Side-chain chemistry of an antibody Fv against a GxxExxY protein

A binder for this site on the GxxExxY protein from Chloroflexota faces a mixed surface. Hydrophobic side chains, spread over helices, strands and loops, lie among acids, bases and exposed backbone groups. Covering the hydrophobic patches can strip water from their polar neighbours, which then need new partners.

The target sequence is: MTNPLKKVYLPVDYEVEKIGKIVLDAAYKVHTALGPGLLESAYQTAVKHVIEKGGTLAETEVKLPIMFDGLKIESAFRLDMLVAKCVIVEFKAVETMHLIYETQMITYLRLSGLRLGYLINFNVRHLKDGIQRIVV

The starting antibody Fv is: VH: EVQLVQSGAEVKKPGSSVKVSCKASGGTFSSSAYSWVRQAPGQGLEWMGVIEPFLDKTDYAQKFQGRVTITADESTSTAYMELSSLRSEDTAVYYCARAAGIFVTFPILYWGQGTLVTVSS VL: NFMLTQPHSVSESPGKTVTISCTRSSGSKLSYGIQWYQQRPGSAPTTVIYRDTQRLSGVPDRFSGSIDSSSNSASLTISGLKTEDEADYYCQSVNLSTFEWVFGGGTKLTVL

This is the structural model for those sequences.
Amino acid sequence: MTNPLKKVYLPVDYEVEKIGKIVLDAAYKVHTALGPGLLESAYQTAVKHVIEKGGTLAETEVKLPIMFDGLKIESAFRLDMLVAKCVIVEFKAVETMHLIYETQMITYLRLSGLRLGYLINFNVRHLKDGIQRIVV
Amino acid sequence: EVQLVQSGAEVKKPGSSVKVSCKASGGTFSSSAYSWVRQAPGQGLEWMGVIEPFLDKTDYAQKFQGRVTITADESTSTAYMELSSLRSEDTAVYYCARAAGIFVTFPILYWGQGTLVTVSS
Amino acid sequence: NFMLTQPHSVSESPGKTVTISCTRSSGSKLSYGIQWYQQRPGSAPTTVIYRDTQRLSGVPDRFSGSIDSSSNSASLTISGLKTEDEADYYCQSVNLSTFEWVFGGGTKLTVL
Repeated sequence: MTNPLKKVYLPVDYEVEKIGKIVLDAAYKVHTALGPGLLESAYQTAVKHVIEKGGTLAETEVKLPIMFDGLKIESAFRLDMLVAKCVIVEFKAVETMHLIYETQMITYLRLSGLRLGYLINFNVRHLKDGIQRIVV
Repeated sequence: EVQLVQSGAEVKKPGSSVKVSCKASGGTFSSSAYSWVRQAPGQGLEWMGVIEPFLDKTDYAQKFQGRVTITADESTSTAYMELSSLRSEDTAVYYCARAAGIFVTFPILYWGQGTLVTVSS
Repeated sequence: NFMLTQPHSVSESPGKTVTISCTRSSGSKLSYGIQWYQQRPGSAPTTVIYRDTQRLSGVPDRFSGSIDSSSNSASLTISGLKTEDEADYYCQSVNLSTFEWVFGGGTKLTVL
């Protein structure tokens, strides 16, 4: 049975958009405070702290299985952050963003059944230039 | 077609336990979260807890923490809810509910038919 | 945990329109979108609306959901009322901090 929610071509749910805004606000706060040039793990840890201080769950290093031909393959991929079990966040601290990162996010969203992800490169002068919103 | 078929009604004595089953058909069992919801006679709906089989995780409502155990058996596509130390106020219809996706935050699309559990001496 | 408040009962005549409100307690908790369930007497609940506005496949288009974020509320609207719509209606959301489900108290719809 296919997931009937996949047949809906509407905008992302309002409540999911609110979670997305929480993510972006935290990312801006962290980038303003720390600036570029740190390891991506530092940004991940700081963003988690800000989000959870505000009362929202931010799980990190979330391992997910996949199903292949009836076989469950455990720990097949890992999300950097899953916020409120509805928004995926992937952290980068790189000079150059690669197209594979977007493809990876699309795969993660489709395998998890989630619709909204943010791919965020903190190694930028202005954070808006490092944010990529991905919707499936 | 997705269906959830629950085990039959039970009559239990106070202090005992009950284990209700919920067999899922249609789709992949572990692609959904399964919640348990009860309804006492003439009352509203009350969430008890969830299992997310894909992630092998459970969470329980605070009210039932320590008395409820929710499990799943992927080989039989069956979720279970066990409630211990039964009291007369546990008399209710117990429903399983199947979510649209792997997390508890996904909306419920399908409900089981319900299982009446009566606790009387 | 937040609360979802619904009117205890509503009634309206066949062919008319009714709206059932669901108000989240103000300001203190995040919540995931509102679901609406119909429960006819003696039957299990069935999903009518999910994520505030989305009809489940097979639900008549005379059922609609809406949200008013300024008042922290959602509504279920049923137009062209039929006697078969007589049921209890529950709203529900998820507390995004604890992942506990919160149900409204239910609304008994009578079609006279």

Binder residues are marked VH or VL, and unmarked residues belong to the target. Numbering is sequential along each chain and follows no antibody scheme. All structures and binding outcomes here are computer predictions, not measurements. Each mutant is made from the running best, initially the starting design, and compared with it.

1. VH A100Y and VH F106Q both alter CDR-H3. The alanine has no steady contact with the target, while the phenylalanine rests against G113 and L114. Relative to the running best, this mutant is predicted to bind worse, and it is set aside. No reliable bound structure emerges, so contacts cannot explain the result. Crowding by the tyrosine and loss of nonpolar contact at the glutamine are both possible.

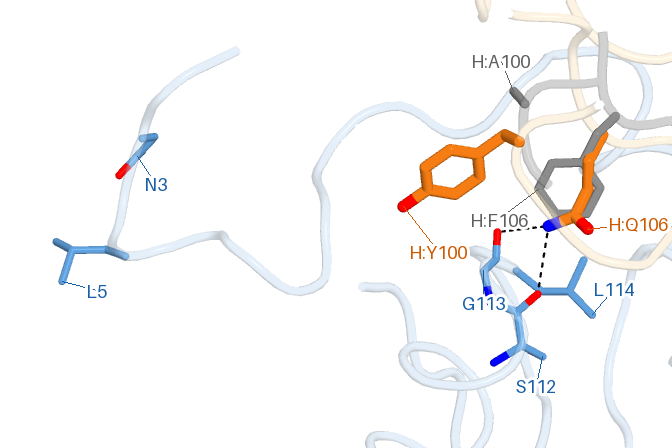
VH F106Q and VH A100Y are shown with S112, G113 and L114, with old side chains in gray, new ones in orange and target residues in blue. Each close-up shows one of several predicted models, with close polar atoms joined by dashes; the text goes by what most predictions agree on, which may be fewer bonds.

2. VH D59S changes a CDR-H2 aspartate that grazes K85, and VL R51N changes a CDR-L2 arginine that forms a salt bridge with D13. The predicted effect on binding is negative, so the starting design stays. The mutant cannot be placed on the target with confidence. Short, neutral asparagine cannot reproduce the ion pair, a plausible cost, although the serine also removes a charge complementary to K85.

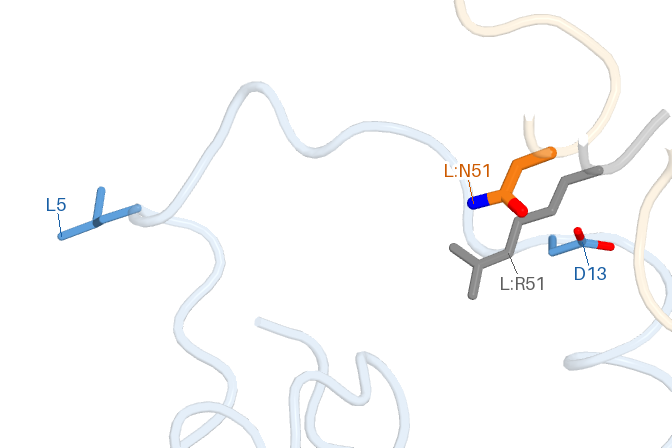
VL R51N is shown with L5 and D13.

3. VH F106S replaces the ring lying against G113 and L114, and VL F99L replaces a CDR-L3 ring that contacts L57, A84 and K85. Following these mutations, the complex shows impaired predicted binding, and neither is kept. Its geometry is uncertain. Each mutation reduces hydrophobic surface, and either could account for the loss.

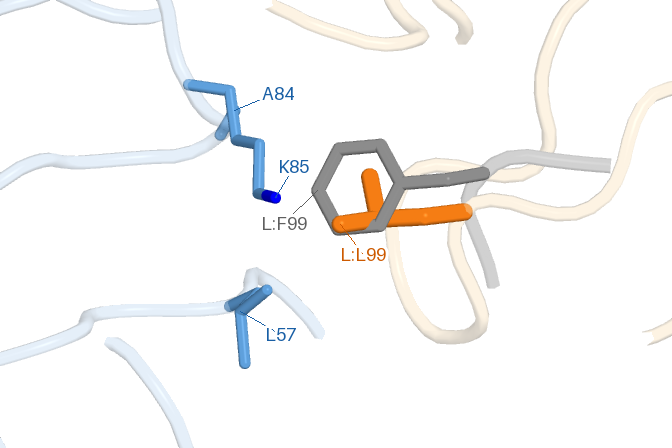
VL F99L is shown with L57, A84 and K85.

4. VH F54I comes with VH F106V. VH F54, in CDR-H2, lies against P65 and M67 and hydrogen-bonds to K72 through its backbone, while VH F106 covers G113 and L114. This form of the binder is predicted to grip the target more tightly and becomes the running best. The isoleucine retains only P65 and the valine only G113, and VH F103 loses its packing against K85. However, VH T28 now meets M67, and VH I102 settles against S112 with a backbone-to-backbone hydrogen bond. The smaller side chains may let the loops seat differently, with the benefit arising at other residues.

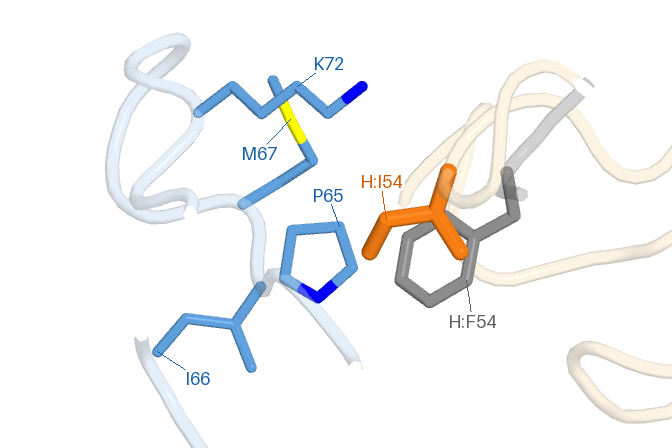
VH F54I is shown with P65, I66, M67 and K72.

5. VH E52Y alters a CDR-H2 glutamate that now only brushes K85. VL R51Q alters the arginine, which in this running best lies against D13 and the like-charged R115 and hydrogen-bonds to the G113 backbone. With these mutations, the binder is expected to bind far less avidly, and both are dropped. No dependable complex is modelled. Glutamine can donate hydrogen bonds but may lack the reach and charge needed here, and the tyrosine's bulk could also interfere.

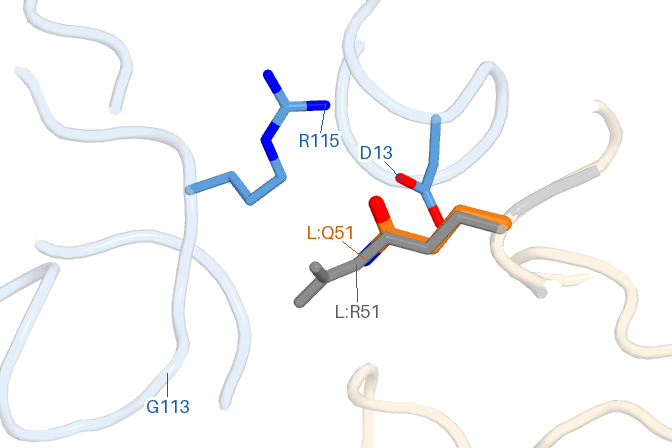
VL R51Q, overlaid on the earlier design's pose, is shown with D13, G113 and R115.

6. VH F103H changes a CDR-H3 ring nestled among L82, S112 and L114, while VL R51E reverses the charge beside D13, G113 and R115. In this mutant the computed interaction is greatly weakened, and the running best stands. The binding mode is unresolved. Histidine is probably too polar for a leucine-lined patch, and glutamate could repel D13 even though R115 offers an opposite charge.

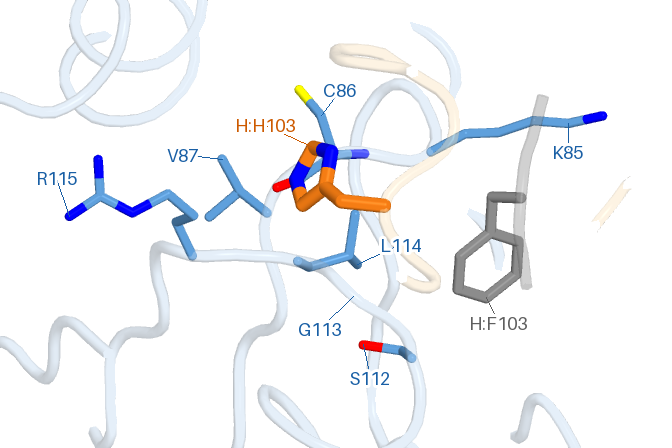
VH F103H, overlaid on the earlier design's pose, is shown with K85, C86, S112 and L114.

7. VH I54L moves the branch point of the side chain touching P65, and VH V106T swaps a methyl for a hydroxyl in the one touching G113. Relative to the running best, the mutant is predicted to bind better, and both mutations are carried forward. The leucine reaches P65 and M67 and restores the backbone hydrogen bond to K72. The threonine only skims S112, G113 and L114, while framework residue VL S69 gains a hydrogen bond to Y14. Leucine, branching farther from the backbone, may fit its patch better, though a polar group at a lightly buried position could also help.

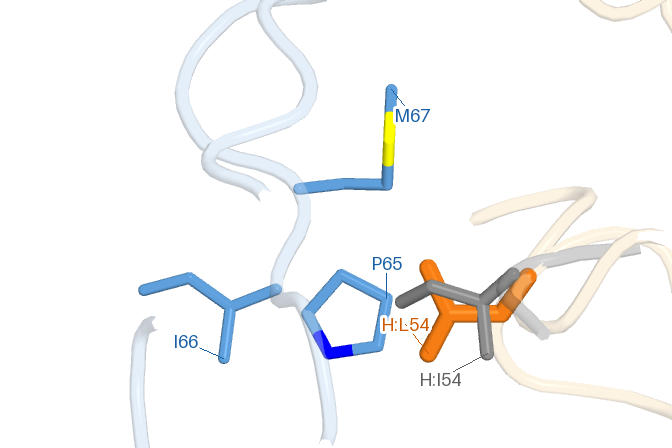
VH I54L is shown with P65, I66 and M67.

8. VH T106V returns valine to the position skimming S112, G113 and L114, and VL F99S replaces the ring against L57, A84 and K85. The predicted binding outlook is strongly negative, so the running best is unchanged. There is no trustworthy structure to inspect. Since VH V106 is tolerated in mutant 4, suspicion falls on the serine, which is too small and polar to cover the same surface as phenylalanine.

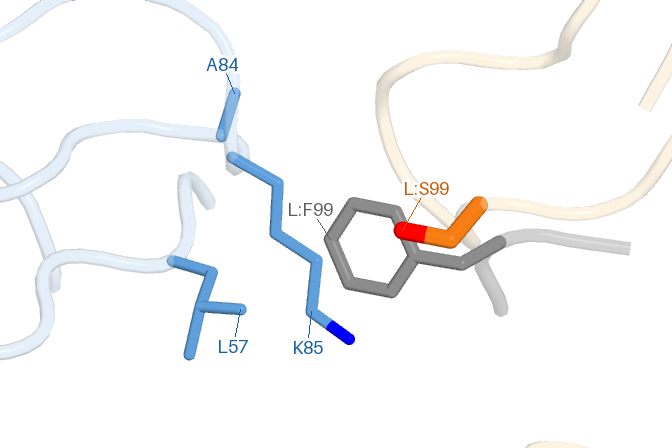
VL F99S is shown with L57, A84 and K85.

9. VH I102F and VH T105D both lie in CDR-H3. The isoleucine contacts S112 and pairs with its backbone, while the threonine rests on K85 and hydrogen-bonds to that residue's backbone. Following these mutations, predicted binding is severely impaired, and neither is retained. The bound arrangement is uncertain. A larger ring might disturb the backbone pairing, and ionised aspartate cannot donate a side-chain hydrogen bond as threonine can.

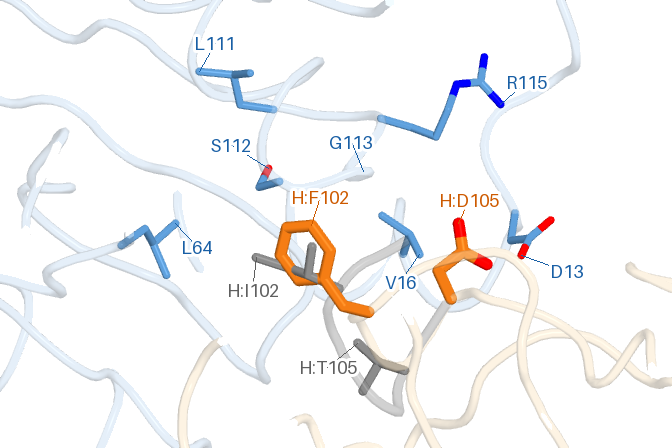
VH T105D and VH I102F are shown with D13, V16, L64, S112 and R115.

10. VL Y32R changes a CDR-L1 tyrosine lying against V16 and C86, and VL F99N changes the ring on L57, A84 and K85. This form is predicted to grip the target far less tightly and is set aside. With no convincing placement of the binder, the cause remains open. Both mutations bring strongly polar groups to largely nonpolar surfaces, where shedding water would be costly.

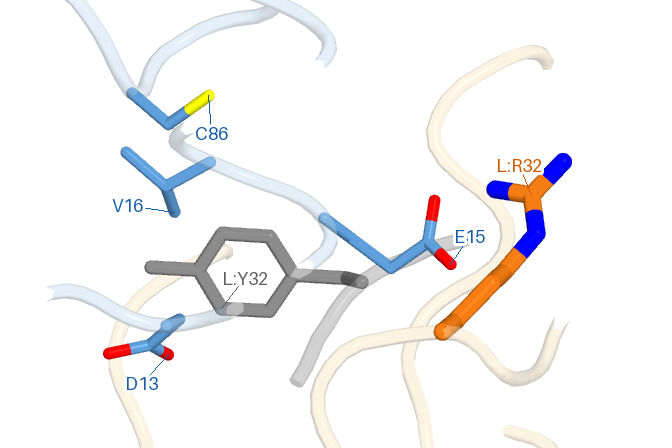
VL Y32R, overlaid on the earlier design's pose, is shown with D13, E15, V16 and C86.

11. VL G33Y adds a ring where CDR-L1 only grazes D13 and E15, and VL T53I alters a CDR-L2 threonine in faint contact with P11. With this pair, the binder is expected to bind less avidly, so the running best stays. The tyrosine meets D13 and V16, the isoleucine meets P11, and VH T106 closes on G113. Yet VL R51 loses its packing against D13, VL D52 approaches that acid, and both VL D52 and VL S69 lose their hydrogen bonds to Y14. The added bulk seems to buy local packing at the expense of neighbouring polar interactions.

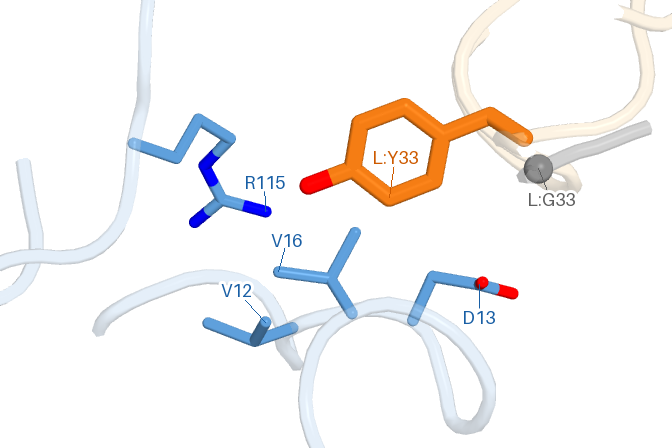
VL G33Y is shown with V12, D13, V16 and R115.

12. VL D52I replaces the CDR-L2 aspartate that hydrogen-bonds to the Y14 backbone, and VL F99A trims the ring on L57, A84 and K85 to a methyl group. The modelled interaction is greatly weakened, and both mutations are dropped. No reliable complex is available, but isoleucine cannot supply the side-chain hydrogen bond and alanine cannot fill the ring's space. Either loss could matter.

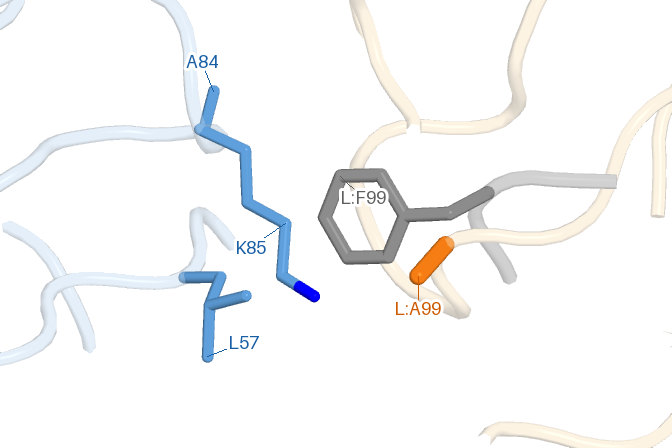
VL F99A is shown with L57, A84 and K85.

13. VL S31N and VL Y32G change adjacent CDR-L1 residues. The serine brushes E15, and the tyrosine lies against V16 and C86. Following these mutations, the complex shows greatly improved predicted binding, and this mutant becomes the running best. The asparagine sits against E15, which the glycine only grazes. VL L30 gains contact with I19, although VL D52 also comes near the like charge of D13. Removing the ring may let the loop settle against the target helix, but that effect cannot be separated from the asparagine's.

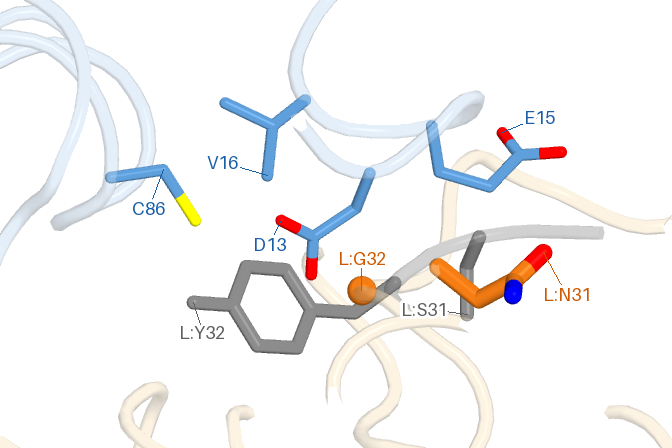
VL Y32G and VL S31N are shown with D13, E15, V16 and C86.

14. VL G32S adds a small side chain to the residue grazing E15, and VL T53S shortens a threonine that now has no steady target contact. This form is predicted to grip about as tightly, and the running best is retained. The serines make only glancing contacts, VL S32 with E15 and VL S53 with P11. Unless the two effects cancel, this suggests that small size matters more at VL position 32 than glycine's special flexibility.

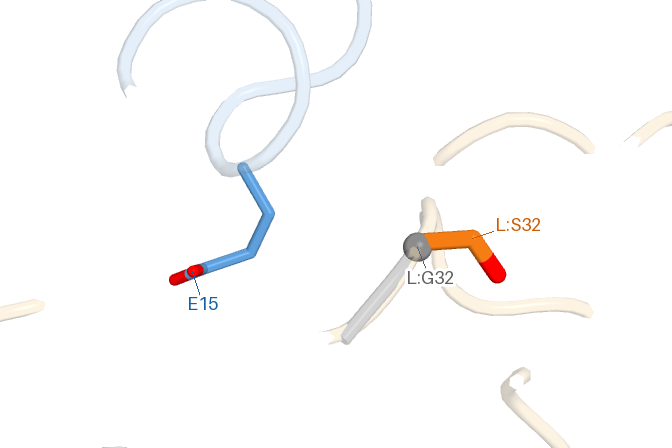
VL G32S is shown with E15.

15. VH K57Y replaces a CDR-H2 lysine close to the like-charged K85, and VL Q54L replaces a CDR-L2 glutamine resting on L10. With these mutations, the binder is expected to bind far less avidly, and neither is kept. The mutant has no well-defined bound position. Removing a repulsion and pairing two leucines both sound favorable, so the earlier contacts do not explain this result.

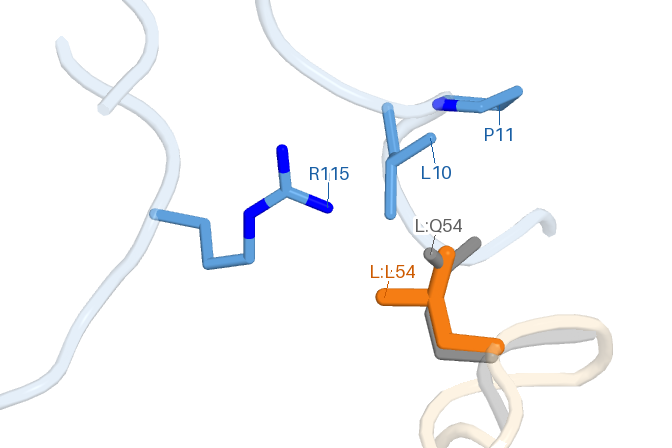
VL Q54L, overlaid on the earlier design's pose, is shown with L10, P11 and R115.

16. VH L54Y enlarges the leucine that touches P65 and M67 and hydrogen-bonds through its backbone to K72. VL L30W enlarges the CDR-L1 leucine on I19. The computed interaction is weakened, and the running best stands. The tryptophan spans I19 and I22. The tyrosine contacts L64 and P65 and hydrogen-bonds to the P65 backbone, but gives up M67 and K72. The salt bridge from VH D56 to K72 and the contact of framework VH E74 with M67 also disappear. The tyrosine may displace CDR-H2, though the tryptophan could share the cost.

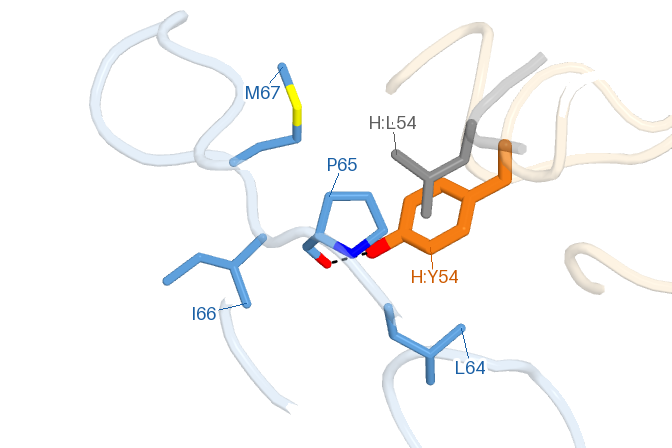
VH L54Y is shown with L64, P65, I66 and M67.

The best design overall is mutant 13, which differs from the start by VH F54L, VH F106T, VL S31N and VL Y32G. It is predicted to bind far better than the starting design, and its interface is modelled with confidence.

Its sequence is: VH: EVQLVQSGAEVKKPGSSVKVSCKASGGTFSSSAYSWVRQAPGQGLEWMGVIEPLLDKTDYAQKFQGRVTITADESTSTAYMELSSLRSEDTAVYYCARAAGIFVTTPILYWGQGTLVTVSS VL: NFMLTQPHSVSESPGKTVTISCTRSSGSKLNGGIQWYQQRPGSAPTTVIYRDTQRLSGVPDRFSGSIDSSSNSASLTISGLKTEDEADYYCQSVNLSTFEWVFGGGTKLTVL

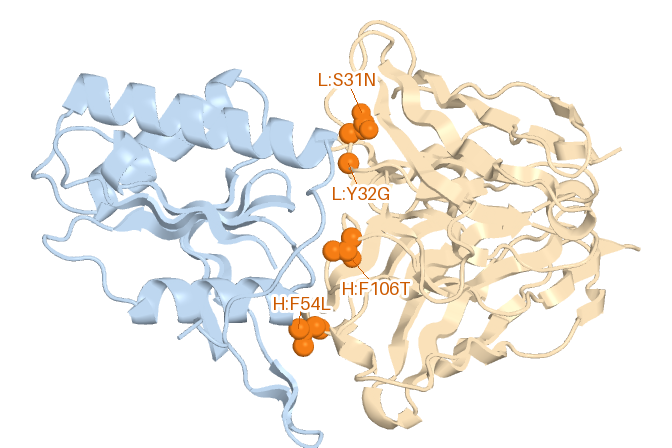
The whole final complex is shown with the target in pale blue, the binder in pale orange and the side chains that differ from the start as orange spheres.

For this target, the predictions favor hydrophobic side chains on its nonpolar patches: VH F103 on L82 and L114, VL F99 on L57, A84 and K85, VH L54 on P65 and M67, and VL L30 and VL L96 on I19. Around these, they favor polar groups that meet the target's backbone, with the VH I102 main chain at S112, VH T105 at K85, VL R51 at G113 and VL D52 at Y14. Salt bridges from VH D56 to K72 and from VL R24 to E15 add to the modelled interface. The favored design also has little bulk at VL position 32, where glycine or serine serves, asparagine beside it, and a compact threonine at VH position 106.

The predictions disfavor every mutant that replaces VL F99 or VL R51, as well as those that put histidine at VH position 103 or aspartate at VH position 105. They also caution against adding large rings at VH position 54 or VL positions 30 and 33, where new contacts come with losses nearby. Because the mutations come in pairs, these assignments to single positions remain inferences. On this surface, the favored side chain is one that covers its own patch while leaving its neighbours' hydrogen bonds and salt bridges in place.